Engineer: The target is a Clostridium peptidylprolyl isomerase: MENKVLAIVNGGKITEKDIERSLLRFPQETQDHYKTEEGKKEFLDQMINFELIYNYALDGDMKSDADYIEQMHLIEKDILIQTGVKNIMSDINITEEELENYYKENIQMFKSEETASAKHILVDTLEQMKEIKLEITNGMSFEEAAKKYSKCPSAAQGGSLGSFTRGRMVPEFEKVAFELKVGEISEPVKTQFGYHLIQLDEKSAGNVKTLEESRPMIAENISHQKQNEKYISTVTELKDKYKVEIK

The starting minibinder is: MSKEKEELYKKFIKAHDEKLEELEEELENLPPGYIIEVIKLANEIRERKIGYFMLILMYIYDKLKSQ

Analyst: All the structures and binding effects discussed here are computed predictions, not measurements.

Engineer: Round one changes the binder by K5→Y/D62→L. Verdict?

Analyst: Predicted to be highly detrimental. Binder K5, in helix 1, only grazes target E42, while D62, in helix 2, hydrogen-bonds to target Q46. Leucine cannot make that bond, which may contribute. However, the variant cannot be placed reliably on the target, so its contacts are unknown, and neither swap can be blamed alone.

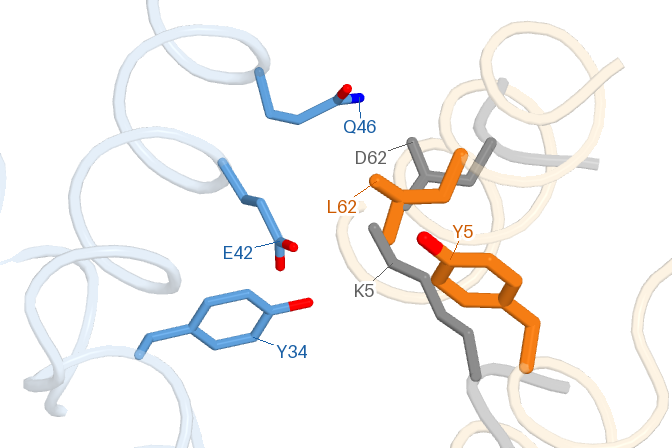
K5→Y/D62→L beside target Y34, E42 and Q46, with old side chains gray, new ones orange and target residues blue. Each close-up shows one of several predicted models, with close polar atoms joined by dashes; the text goes by what most predictions agree on, which may be fewer bonds.

Engineer: Is binding lower or higher after Y9→E on the starting design?

Analyst: Far lower, by prediction. Binder Y9, in helix 1, makes only glancing contact with target Y34 and Q46, yet with glutamate no dependable complex emerges. Such light contacts don't explain the drop. Perhaps the ring supports the binder's own fold, or a charge is poorly tolerated there.

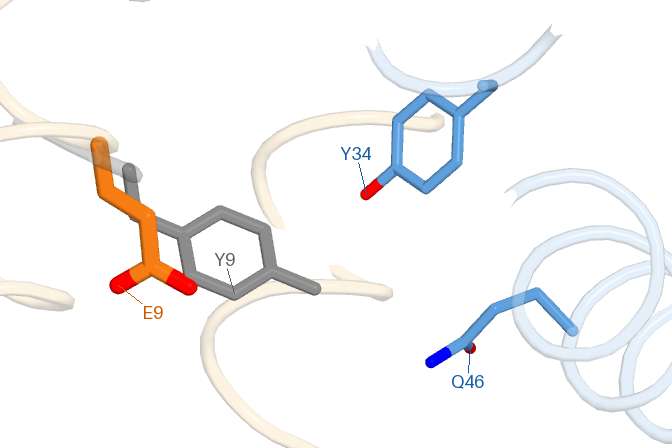
Y9→E with target Y34 and Q46.

Engineer: What's the binding verdict on I36→L/Y52→K, again from the start?

Analyst: Favorable: stronger predicted binding, making this the best design so far. Both swaps are in helix 2. Like isoleucine, L36 rests against target K86, M89 and Q227 and keeps a backbone hydrogen bond to Q227. Position 52 has no lasting target contact before or after, and binder A15 loosens from target P27. Leucine may fit better, or lysine may suit an exposed site, but the contacts don't settle it.

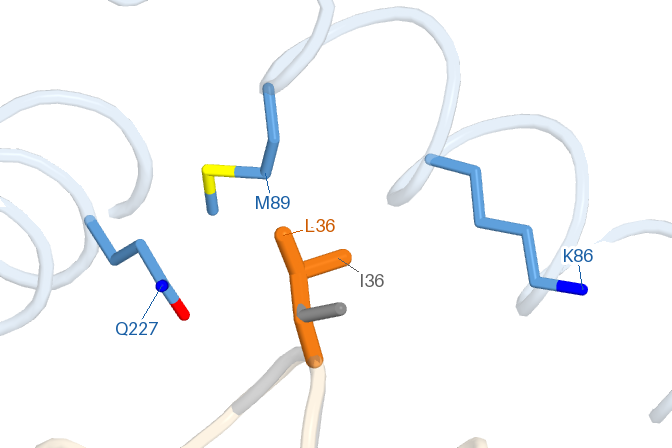
I36→L with target K86, M89 and Q227.

Engineer: With those carried forward, is F12→M/D62→A a gain or a loss?

Analyst: Seemingly a large loss in predicted binding. Binder F12, in helix 1, spans target E29, T30, H33 and Y34, whereas methionine reaches only T30 and H33. A62 gives up the hydrogen bond to target Q46, and binder K11 loses its salt bridge to target E29. New hydrogen bonds from binder Y9 and G33, to target E42 and N228 respectively, apparently don't compensate. Either swap could be responsible.

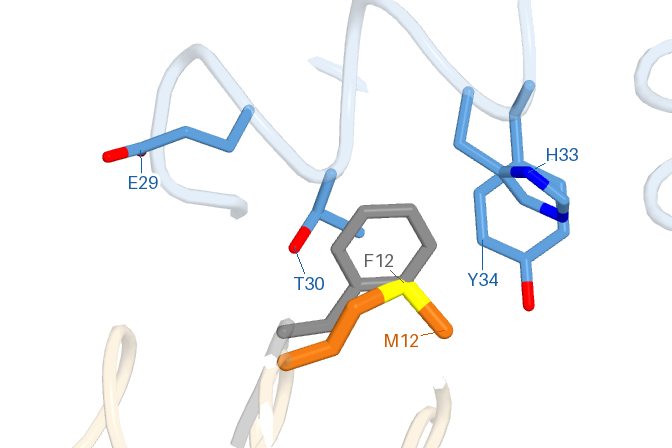
F12→M with target E29, T30, H33 and Y34.

Engineer: Does R48→F gain or lose affinity compared with the best design so far?

Analyst: It gains predicted affinity and is carried forward. Binder R48, in helix 2, only brushes target R25, F26 and P27, while phenylalanine settles against all of them. Binder H16 also gains a hydrogen bond to the backbone of target R25, though binder E37 loses some packing against target H224. An aromatic ring plausibly suits the nonpolar F26 and P27 loop, and it removes a positive charge near R25.

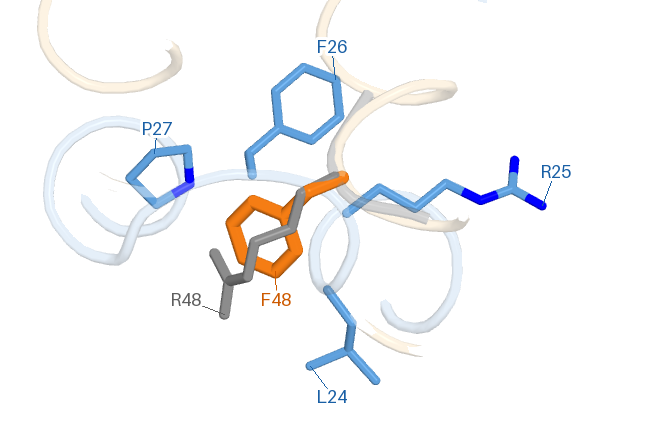
R48→F with target L24, R25, F26 and P27.

Engineer: Is this binder improved by H16→N/E44→Q?

Analyst: It appears not; predicted binding worsens sharply. Binder H16, in helix 1, bonds to the backbone of target R25 and lies against F26 and P27. The smaller asparagine hardly reaches them. Position 44, in helix 2, has no steady contact either way, and binder E47 gains packing against R25. Losing histidine is the likelier cause, though it isn't isolated.

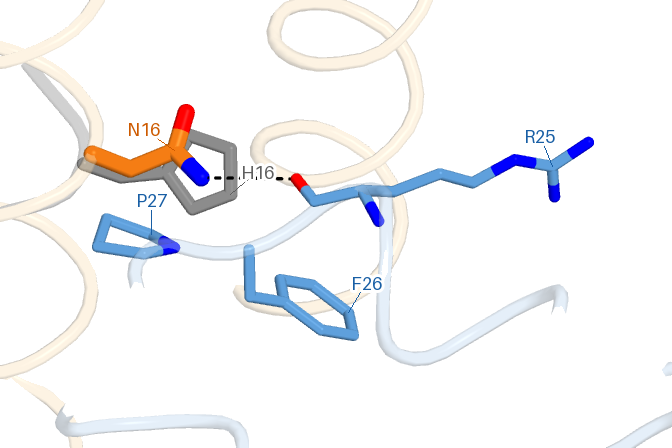
H16→N with target R25, F26 and P27.

Engineer: Verdict on A15→L/E25→D?

Analyst: Neutral in the predictions, so neither helix 1 swap is kept. Binder A15 skims target P27 and E29. Leucine presses against E29, but binder K11 and F12 stop doing so, which suggests contact is merely traded among neighbors. Binder position 25 doesn't engage the target with either acid.

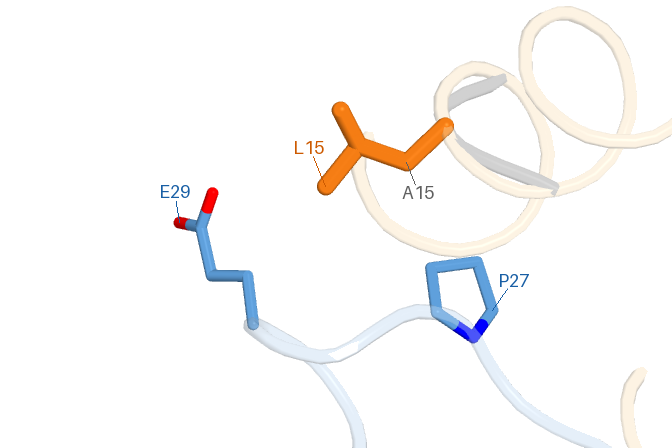
A15→L with target P27 and E29.

Engineer: Is binding lower or higher after L36→A/D62→N?

Analyst: Lower, as computed. Alanine gives up leucine's hold on target K86 and M89 and scarcely meets Q227. N62 hydrogen-bonds to target E42 instead of Q46. Elsewhere, binder I35 loses its backbone bond to Q227, and binder M58 leaves target F50. Reduced nonpolar packing is a plausible cause, but the swaps' effects can't be separated.

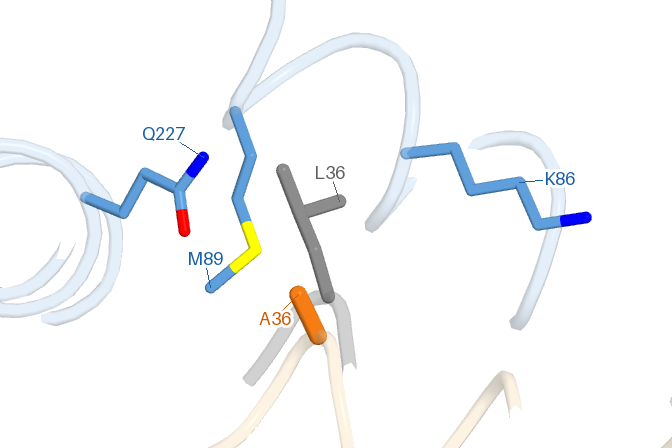
L36→A with target K86, M89 and Q227.

Engineer: What's the binding verdict on F48→Y?

Analyst: Indifferent: no real change is predicted, and F48 stays. Tyrosine still covers target F26 and P27, although it no longer lies against R25. That suggests the ring's contact with the loop matters most, and the added hydroxyl brings no net benefit.

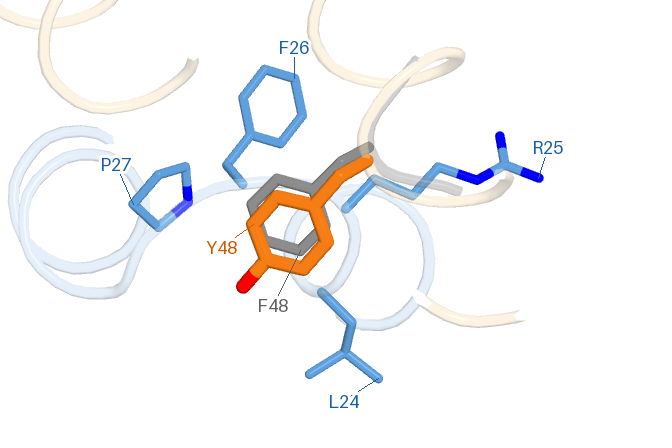
F48→Y with target L24, R25, F26 and P27.

Engineer: In your view, is F12→R/F48→L a gain or a loss?

Analyst: Seemingly a loss, going by the prediction. R12 touches and hydrogen-bonds to target H33 but abandons E29, T30 and Y34. L48 keeps only target F26. Binder L8, K11 and L55 also lose packing, against target H33, E29 and F26 respectively. Broad rings seem to cover these patches better, though each swap's share is unknown.

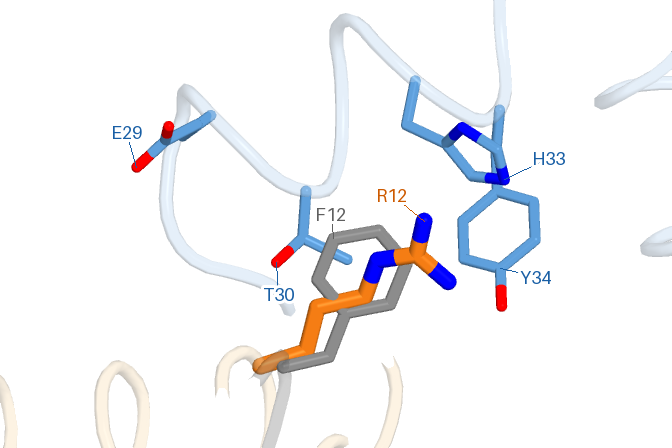
F12→R with target E29, T30, H33 and Y34.

Engineer: Explain whether G33→Q/M58→L gains or loses affinity against the best design so far.

Analyst: It loses modelled affinity. Binder M58, in helix 2, nestles among target Y34, F43, Q46 and F50, and leucine misses F50. Q33, in the binder's loop, adds packing and a backbone hydrogen bond with target N228. Meanwhile, binder I35 and D62 lose their bonds to target Q227 and Q46, and binder E37 comes near the similarly charged target E220. Either swap may be shifting the fit.

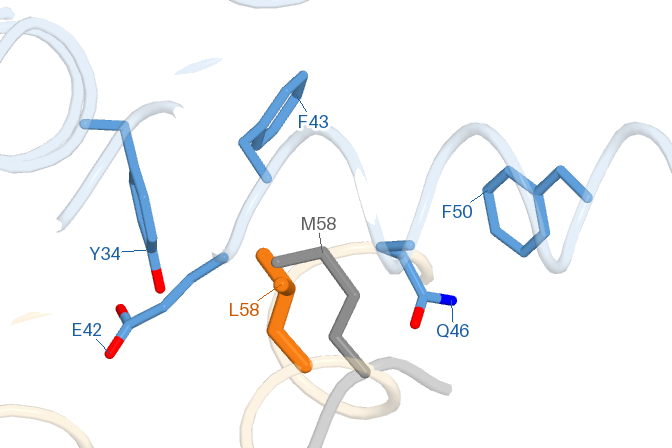
M58→L with target Y34, E42, F43, Q46 and F50.

Engineer: Is the binder improved by E37→F?

Analyst: It appears not; computed binding worsens. Binder E37, early in helix 2, hydrogen-bonds to target H224, while phenylalanine finds no stable partner. This swap comes alone, so the loss belongs to this position, probably because the ring cannot replace that polar interaction.

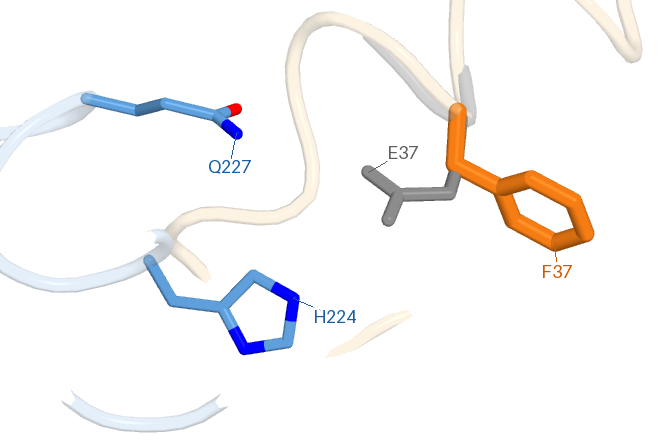
E37→F with target H224 and Q227.

Engineer: Verdict on E21→K?

Analyst: Predicted to be neutral, and it isn't kept. This helix 1 position makes no sustained contact with the target as either glutamate or lysine, which is presumably why even reversing its charge matters so little.

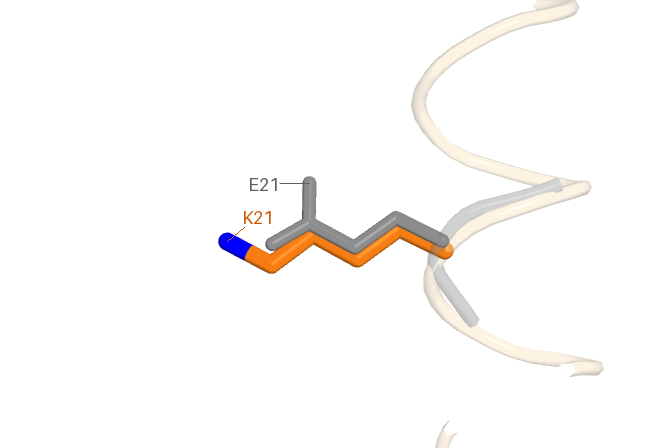
E21→K, with no target residue near enough to draw.

Engineer: Is binding lower or higher after H16→F/L36→S?

Analyst: Lower, according to the prediction. F16 lies against target R25, F26 and P27 but lacks histidine's hydrogen bond to the backbone. S36 keeps the backbone bond to target Q227 and adds a side-chain bond, yet loses the packing against K86, M89 and Q227. Each site seems to benefit from combining packing with hydrogen bonding, though this round can't apportion the loss.

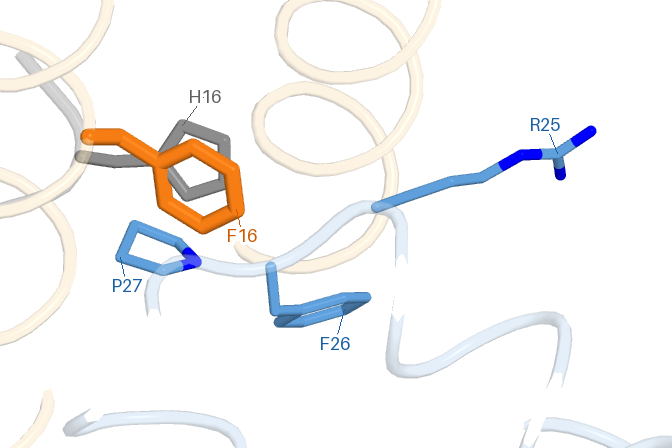
H16→F with target R25, F26 and P27.

Engineer: Would you call A15→L/F48→I a gain or a loss?

Analyst: Seemingly a loss in computed binding. I48 only grazes target R25 and F26 and misses P27. L15 meets target P27 and E29, while binder K11 and F12 again lose their packing against E29. Since A15→L is part of an earlier neutral pair, suspicion falls on removing the ring at 48, without proof.

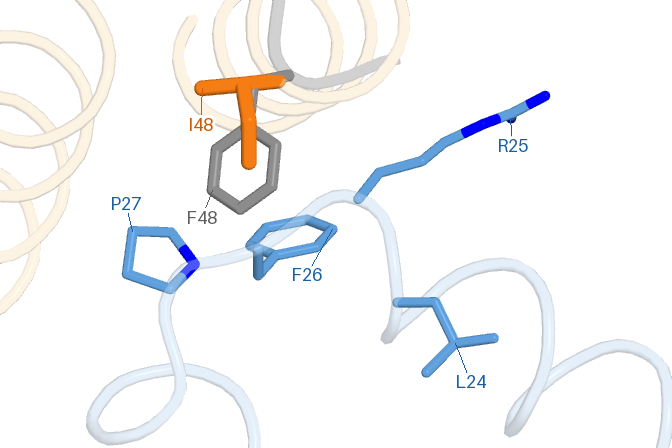
F48→I with target L24, R25, F26 and P27.

Engineer: Does G33→P/M58→I gain or lose affinity?

Analyst: It loses predicted affinity. Proline leans on target N228, which glycine hardly touches, but I58 keeps only target F43 and Q46, losing Y34 and F50. Binder F53 and M54 pick up contacts nearby, while binder I35 and D62 lose hydrogen bonds and L55 leaves target F26. Branched side chains may fit worse than flexible methionine, or the loop may need glycine. Both rounds at 58 also change 33, so either reading stands.

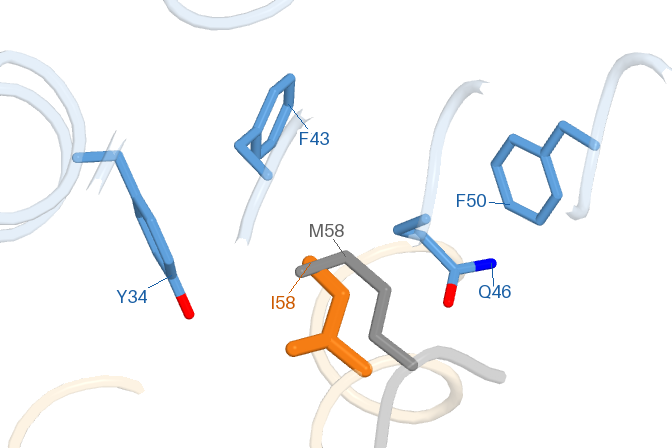
M58→I with target Y34, F43, Q46 and F50.

Engineer: Which design is best overall?

Analyst: The one carrying I36→L/R48→F/Y52→K. It is predicted to bind far better than the start, with a confidently modelled interface: MSKEKEELYKKFIKAHDEKLEELEEELENLPPGYILEVIKLANEIREFKIGKFMLILMYIYDKLKSQ

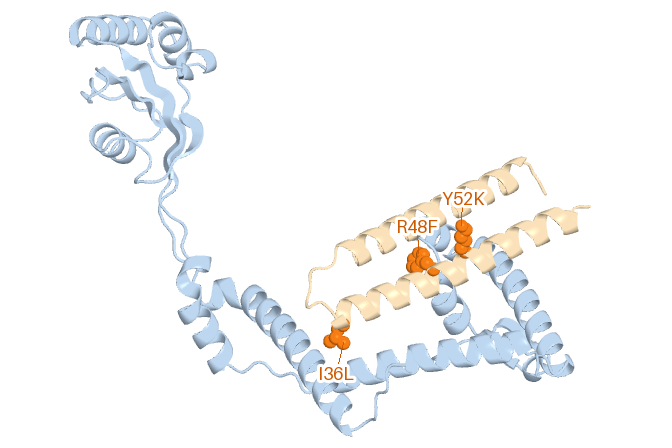
The whole final complex, with the target pale blue, the binder pale orange and the side chains changed by I36→L/R48→F/Y52→K as orange spheres.

Engineer: What does this target want from a binder?

Analyst: Around target R25, F26 and P27, the predictions favor an aromatic ring at binder position 48, either phenylalanine or tyrosine, alongside H16, which both packs and hydrogen-bonds. They also favor designs that keep F12 across target E29, T30, H33 and Y34, flexible M58 among target Y34, F43 and F50, and a sizeable aliphatic residue such as L36 against target K86 and M89. Polar contacts complete the fit, with binder E37 bonding to target H224 and binder D62 to target Q46. Of these positions, only 48 and 37 are tested by single swaps; the others are inferred from pairs.

The predictions argue against shrinking those packing side chains, replacing the rings at 12 and 48 with nonaromatic groups, or changing G33 and M58 together. They also disfavor phenylalanine at 37 and glutamate in place of Y9, however peripheral that tyrosine looks. An added contact offers little when neighboring residues lose theirs.